The starting design is a 93-residue helical minibinder that lies against the acyl carrier protein AcpXL from Alphaproteobacteria, mainly along the binder's fourth helix. All structures and outcomes described here are computed predictions, plausible but untested by experiment.

Target sequence: MAASAAQVSGISLNDVVAEIATALVPFKKSDIEITATTDIARDLNMDSLAVMDLLMELEDKFDVSIPLNMVPEIATVGQLAQTVIDSKKGA

Starting binder sequence: SRPIREFIELMSEFARRGEIDLEELERIVREVLREAGASEEEIERILEKFREAAKNPRAFKALLRAAVWAVSLAEKGIIDDEELRRQFLGLLN

Modelled complex:
């Protein structure tokens, strides 16, 4: 019900999660699926430069600007996706 | 740690203002790196990177977000001071 209304506004959380998961495939530690609950720092082989590149890619792809103060709040793929959604709404 | 907490608070202030004060940033980066055990030479190399990046808003935003990510991991206890120092030195590449 609520997910349908968000999808009509142009970007769904699930679509953003899927794009992030695709970008993160090279950093997987195992064959386990990347999901919204995947912890970026703990579950993947990423350093700060790799995370920077991911954020730039998402900003370009979704035409958003992620605020500096939101970066510390991002732990999981789902939280990053929600941050992208929230940043689009604020545009 | 106090410098780490101040760094994150300053990022909230920069976001609220929509503008980055390089002097404030350099002060807190220096304090974070000193606490993390970086040498004065390492600190100055990193600060020079921030000054050069500041000439290009896109490059500066990217560099600053990488630094914010590393500091946030230290704040959460995911990395220690040695790894925080290494993450900052990695920004020189």
């Amino acid at each position: 019900m609520a997910a349908s209304a968000a999808q009509v506004s142009g970007i769904s959380l699930n679509d953003v999660v899927a794009e992030i998961a695709t970008a993160l495939v090279p950093f997987k530690k195992s064959d386990i699926e990347i999901t919204a609950t995947t912890d970026i720092a703990r579950d993947l082989n990423m350093d700060s430069l790799a995370v920077m590149d991911l954020l730039m890619e998402l900003e370009d792809k979704f035409d958003v600007s992620i605020p500096l103060n939101m970066v510390p709040e991002i732990a999981t793929v789902g939280q990053l996706a929600q941050t992208v959604i929230d940043s689009k709404k604020g545009a | 740690s106090r410098p780490i907490r101040e760094f994150i608070e300053l990022m909230s202030e920069f976001a609220r203002r929509g503008e980055i004060d390089l002097e404030e940033l350099e002060r807190i980066v220096r304090e974070v790196l000193r606490e993390a055990g970086a040498s004065e030479e390492e600190i100055e190399r990193i600060l020079e990177k921030f000054r050069e990046a500041a000439k290009n808003p896109r490059a500066f935003k990217a560099l600053l977000r990488a630094a914010v990510w590393a500091v946030s991991l230290a704040e959460k206890g995911i990395i220690d001071d040695e790894e925080l120092r290494r993450q900052f030195l990695g920004l020189l590449n």

On binder helix 4, W69 nestles among target I40, A41, S48, V51, V71 and I74. Binder A62 and A66 cover target M52, while K61 and R65 form salt bridges with target E59. From helix 1, M11 and A15 reach target L68 and N69, and from helix 5, Q87 hydrogen-bonds to target S48. Each variant makes changes to the best binder so far, called the reference, and is compared with it.

The first variant is I20Y+V68L, and computed binding goes up. Binder V68 rests on target V71 and P72; the longer leucine keeps both and also reaches the target's own L68, plausibly filling this hydrophobic patch more completely. In a binder loop, I20 has no stable partner, and Y20 only grazes target L68. Both changes are carried forward as the new reference.

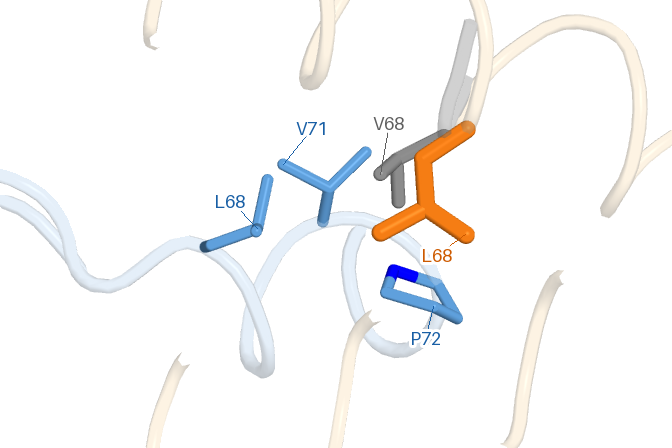
V68L beside target L68, V71 and P72, with the old side chain in gray, the new one in orange and target residues in blue. Each close-up shows one of several predicted models, with close polar atoms joined by dashes; the description keeps to bonds found in a majority of the models.

Q87Y+L91Y is expected to reduce affinity. Binder Q87 hydrogen-bonds to both the side chain and backbone of target S48, whereas Y87 merely lies against D47 and S48. Binder Y91 gains its own bond to S48 and contact with target L49, but binder R58 and K61 lose their salt bridges to target D60 and E59. The two rings may cost more polar interaction than they restore.

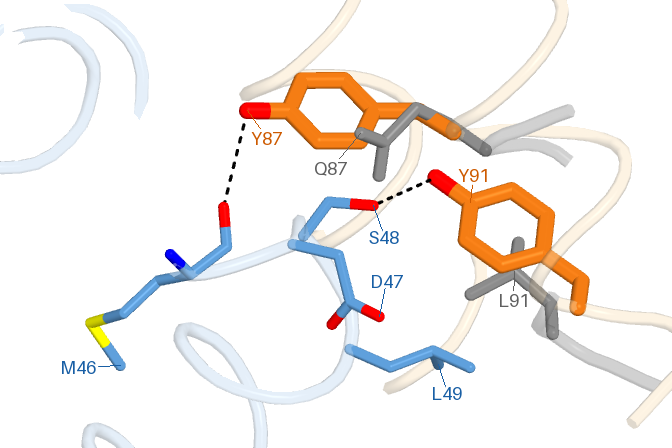
Q87Y+L91Y with target M46, D47, S48 and L49.

With I78E+Q87H, computed binding goes down. Binder I78 leans on target R42, and although glutamate could in principle pair with that arginine, E78 finds no lasting partner. Binder H87 only brushes target S48, without glutamine's hydrogen bonds. Either loss could account for the result.

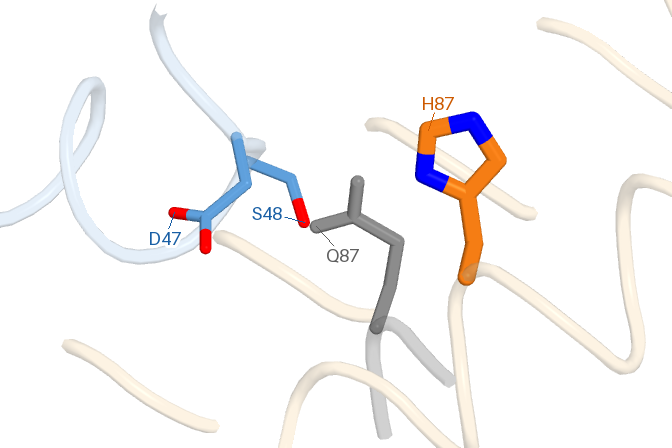
Q87H next to target D47 and S48.

Y20H leaves computed binding about the same. The tyrosine's faint contact with target L68 disappears and histidine makes no steady replacement, suggesting that this loop position contributes little. The reference keeps Y20.

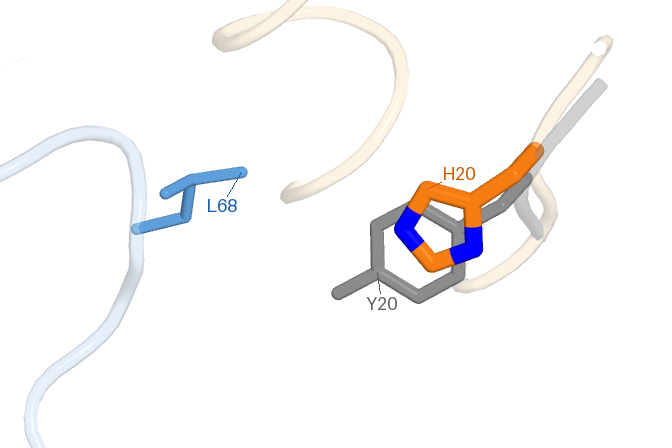
Y20H shown with target L68.

The pair L73N+K76Y is expected to reduce affinity. Binder L73 covers target A41, which the polar asparagine hardly reaches. Binder K76 donates a hydrogen bond to the backbone of target P72, and tyrosine trades this for a glancing contact with target R42. Binder I78 now meets A41, but that apparently does not compensate.

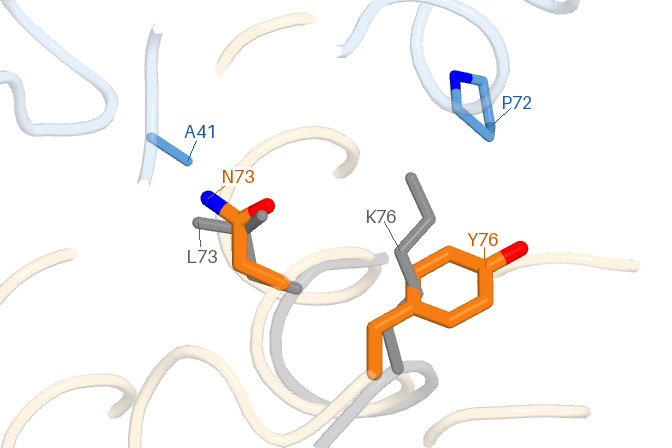
L73N+K76Y with target A41 and P72.

Y20I restores the original loop residue, and computed binding is essentially unchanged. The light touch on target L68 goes, while binder F14 comes into contact with that residue. This is a useful control: the variant differs from the start only by V68L, so the leucine probably explains the earlier gain. Y20 stays in the reference.

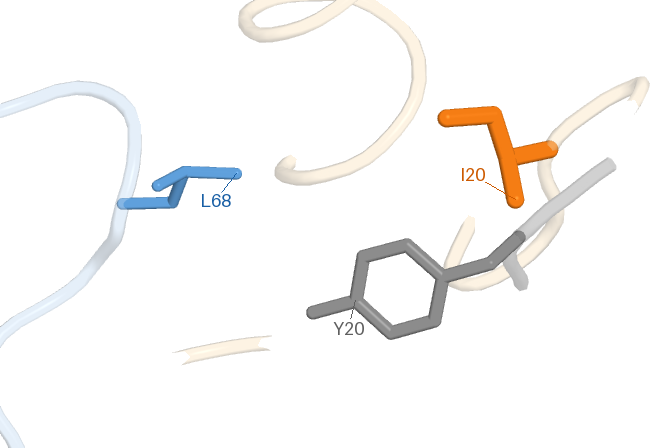
Y20I shown with target L68.

A70S+G90M makes no appreciable difference to predicted affinity. Serine at binder position 70 skims target S48 just as alanine does. On helix 5, M90 lies against target D47, where glycine had only a marginal contact with target L49. A nonpolar side chain probably gains little from an acidic neighbor, and neither change is kept.

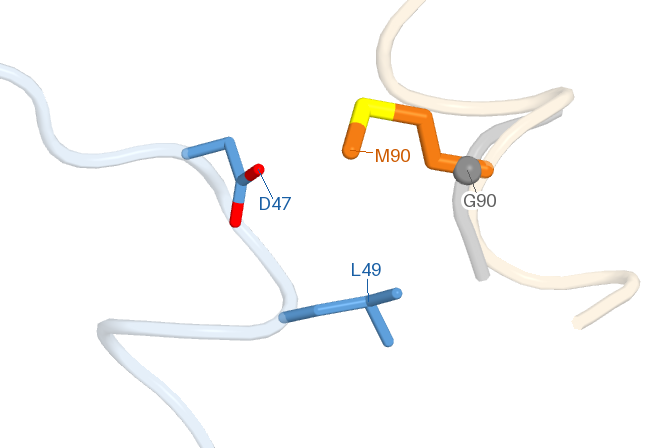
G90M near target D47 and L49.

Computed binding goes down with L64W. Binder L64 sits against target L68, but the larger tryptophan scarcely contacts it. Binder M11 and L68 also lose their hold on that target leucine, although binder Y20 and K61 move onto it. The bulky ring seems to disrupt a cluster of hydrophobic side chains that already fit together.

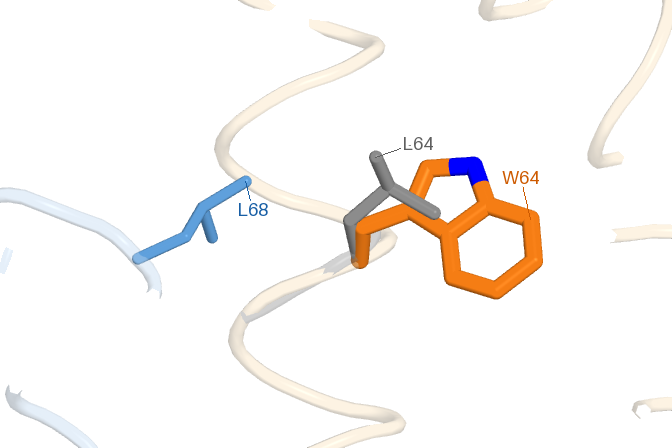
L64W beside target L68.

For K61Q+W69Y+A70K, computed binding goes down sharply. Binder Q61 lacks lysine's salt bridge to target E59 and its hydrogen bonds to target S65 and I66. Binder Y69 picks up target M52 but no longer reaches I40 and A41 as tryptophan does. Binder K70 adds a hydrogen bond to target S48, yet binder A62 and A66 both come away from M52. With so much of helix 4 disturbed, no single change can take the blame.

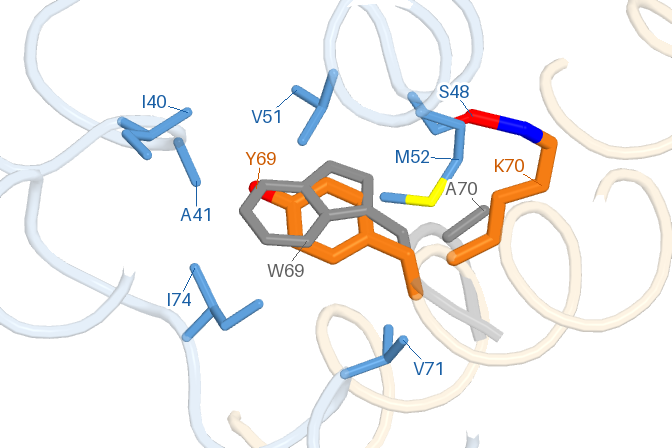
W69Y+A70K among target I40, A41, S48, V51, M52, V71 and I74.

A15G+K61L+R65N is expected to reduce affinity. Both salt bridges to target E59 vanish: binder L61 turns to target L68 and gives up lysine's hydrogen bonds too, while N65 retains target L55 and L68 but falls short of V71. Binder G15 loses alanine's contact with target N69. Removing both positive partners of E59 is a plausible cost, though it cannot be separated from the lost packing.

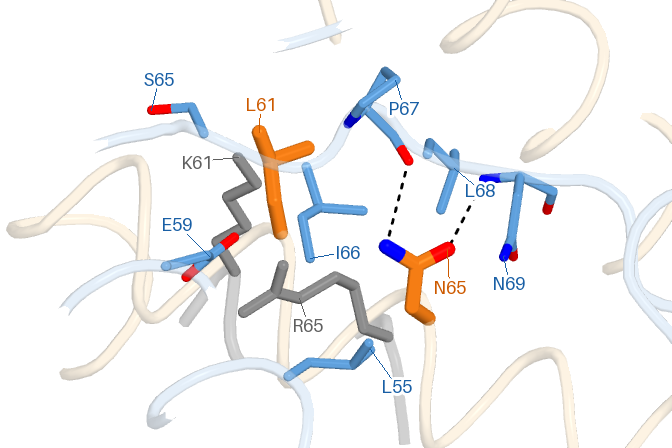
K61L+R65N with target L55, E59 and the stretch from S65 to N69.

A66K, on its own, sends computed binding down. Binder A66 fits against target S48 and M52, whereas lysine lies on L49 and M52. Binder A62 loses M52 as well, and Q87 loses its contact with target D47 and its bond to the S48 backbone. A small residue here probably lets the two proteins approach closely enough for those neighbors to engage.

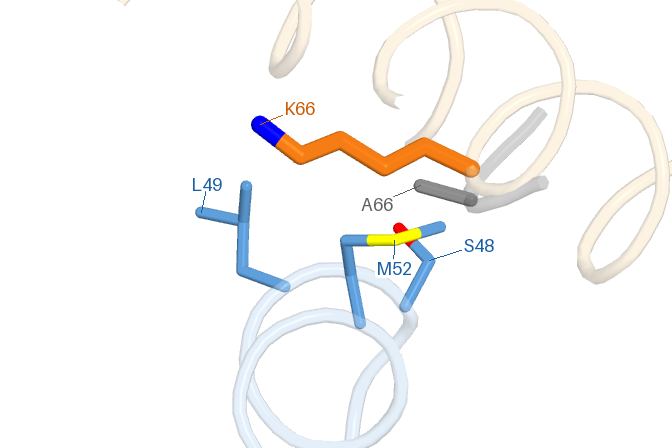
A66K with target S48, L49 and M52.

R58L+L64R+L91T is expected to reduce affinity greatly. In the reference, binder R58 pairs with target D60, L64 rests on target L68, and L91 lightly touches target S48. The variant cannot be placed reliably on the target, so its contacts are unknown. Losing a salt bridge while putting a charge into a hydrophobic cluster is one possible explanation.

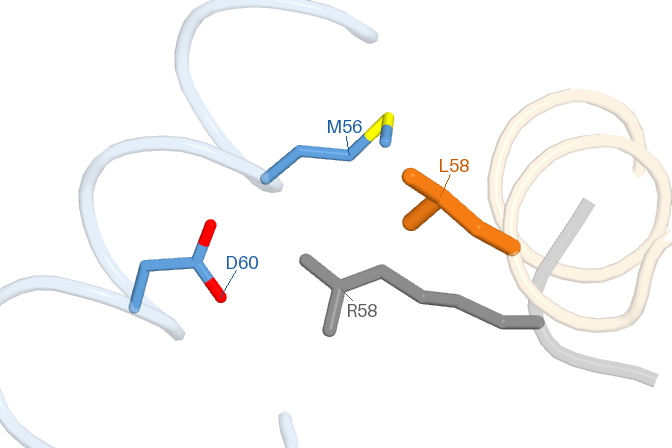
R58L near target M56 and D60, with the variant overlaid on the reference's pose.

With A62M+A66R+W69I, computed binding drops steeply. Binder M62 adds target M56 to its contact with M52, but R66 loses target S48, and I69 gives up target I40, A41 and V71 while gaining M52. The salt bridges from binder R58 and K61 also break. The result fits a need for a small residue at 66 and a broad ring at 69, without isolating either.

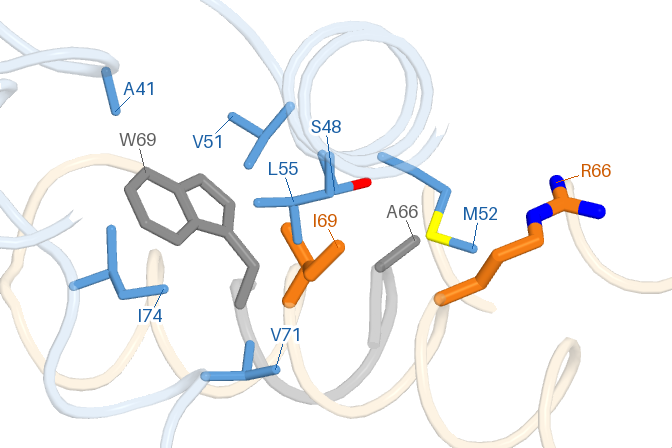
A66R+W69I among target A41, S48, V51, M52, L55, V71 and I74.

Computed binding holds roughly steady with A15V. Valine preserves alanine's contact with target N69 and adds target L68. There seems to be room for a slightly larger side chain, but the added contact brings no clear benefit, and A15 remains.

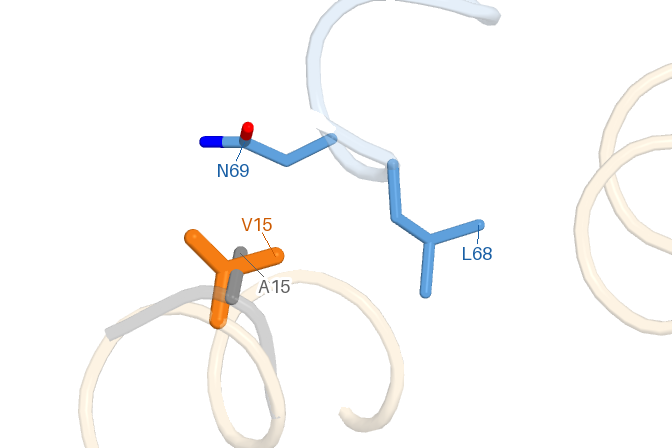
A15V beside target L68 and N69.

R58E+L64E brings a large fall in computed binding. Binder E58 loses arginine's salt bridge to target D60 and has no stable contact. Binder E64 still lies against target L68, but now presents a carboxylate to a nonpolar surface, and binder M11 and A15 lose target L68 and N69. Repulsion from this acidic target and the cost of stripping water from a charge may both contribute.

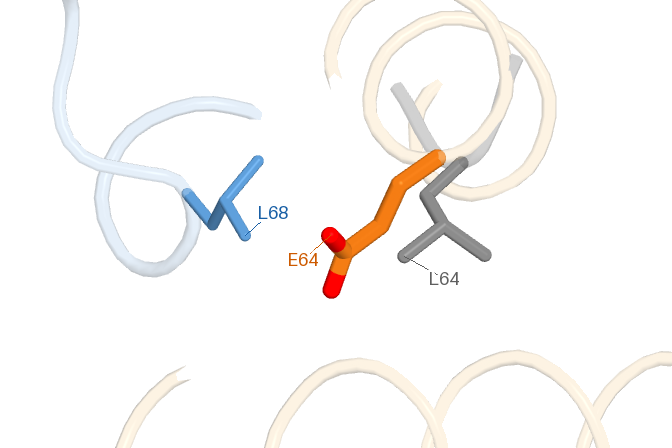
L64E beside target L68.

M11Y+I78D is expected to reduce affinity severely. It replaces binder M11, which rests on target L68, and I78, which rests on target R42. No trustworthy arrangement of the complex emerges, so new contacts cannot explain the result. As with I78E, an acid at position 78 accompanies a loss, but again it does not come alone.

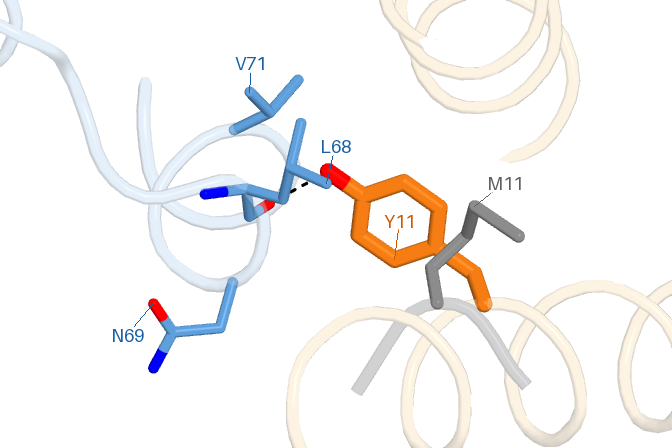
M11Y with target L68, N69 and V71.

With A62F, computed binding goes up. Alanine contacts only target M52, while phenylalanine spreads across L49, M52 and M56. Binder R65 and W69 also gain M52 as A66 loses it, and R65 bonds to the backbone of target I66. The salt bridges of binder R58 and K61 are lost, which suggests that better coverage of this hydrophobic surface can outweigh them. This variant becomes the reference.

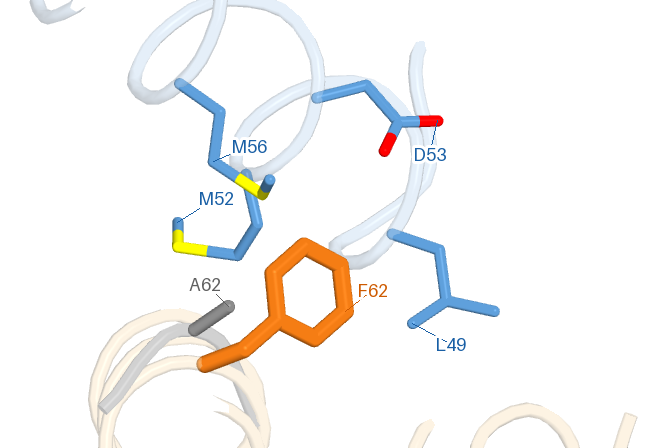
A62F with target L49, M52, D53 and M56.

F62A+R65F+G90E is expected to enhance affinity. Binder F65 gives up arginine's salt bridge to target E59 and its backbone hydrogen bond, but lies across target M52, L55, M56, E59, I66, L68 and V71. The restored A62 loses target L49 while keeping M52 and M56, and binder R58 and K61 recover their salt bridges. Binder E90 sits near the like charge of target D47, which looks unfavorable. The broad packing of F65 is the likeliest source of the gain, though no variant isolates it. All three changes pass into the new reference.

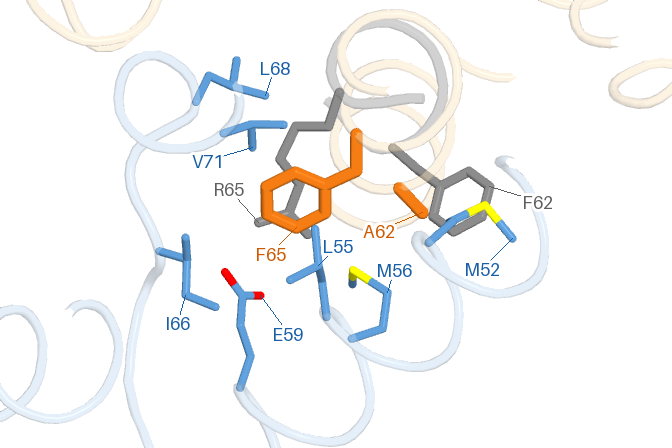
F62A+R65F among target M52, L55, M56, E59, I66, L68 and V71.

F65W takes computed binding down. Tryptophan keeps target L55, M56, E59, L68 and V71 but loses M52 and I66, and binder R58 swaps its packing against target M56 for a backbone hydrogen bond. The larger ring probably sits less snugly than phenylalanine, so F65 is retained.

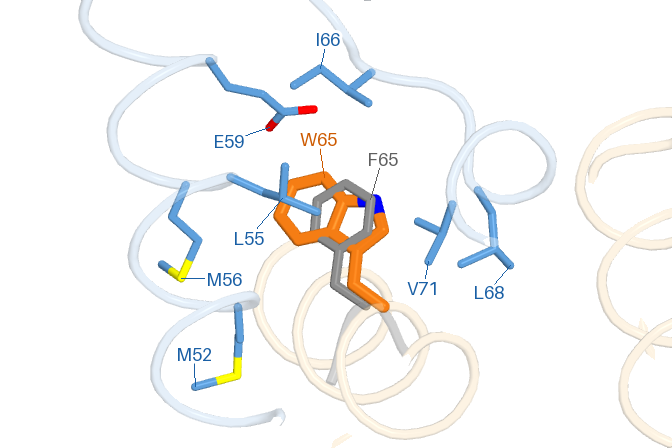
F65W among target M52, L55, M56, E59, I66, L68 and V71.

The best design overall is therefore the starting binder with I20Y+R65F+V68L+G90E. Its computed binding is far above that of the start, and its interface is predicted with confidence.

Final binder sequence: SRPIREFIELMSEFARRGEYDLEELERIVREVLREAGASEEEIERILEKFREAAKNPRAFKALLFAALWAVSLAEKGIIDDEELRRQFLELLN

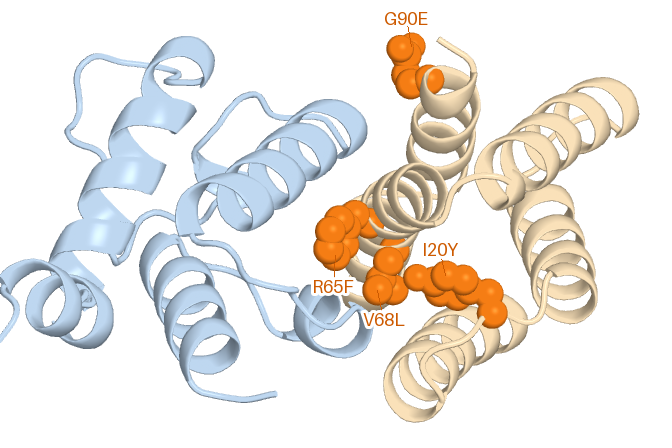
The whole final complex, with the target in pale blue, the binder in pale orange and side chains that differ from the start as orange spheres.

Against AcpXL, the predictions favor a helix with well-fitted hydrophobic side chains. On the binder, that means phenylalanine at 65 over target M52, L55, M56 and I66, leucine at 68 against target L68, V71 and P72, and tryptophan at 69 reaching target I40 and A41. Binder L64 and M11 complete the cluster around target L68. Binder position 66 is best kept small, while 62 takes phenylalanine alongside R65 or alanine alongside F65.

Around this core, the favored design pairs binder R58 and K61 with target D60 and E59, bonds K76 to the backbone of target P72 and Q87 to target S48, and keeps nonpolar L73 and I78 against target A41 and R42. Support for these positions is less direct, since they change only in combination. Binder position 20 appears tolerant, as does 90. The predictions argue against tryptophan at binder 64 or 65 and long, charged side chains at 66. More tentatively, they also disfavor charge at 64, smaller residues at 69 and acids at 58 or 78.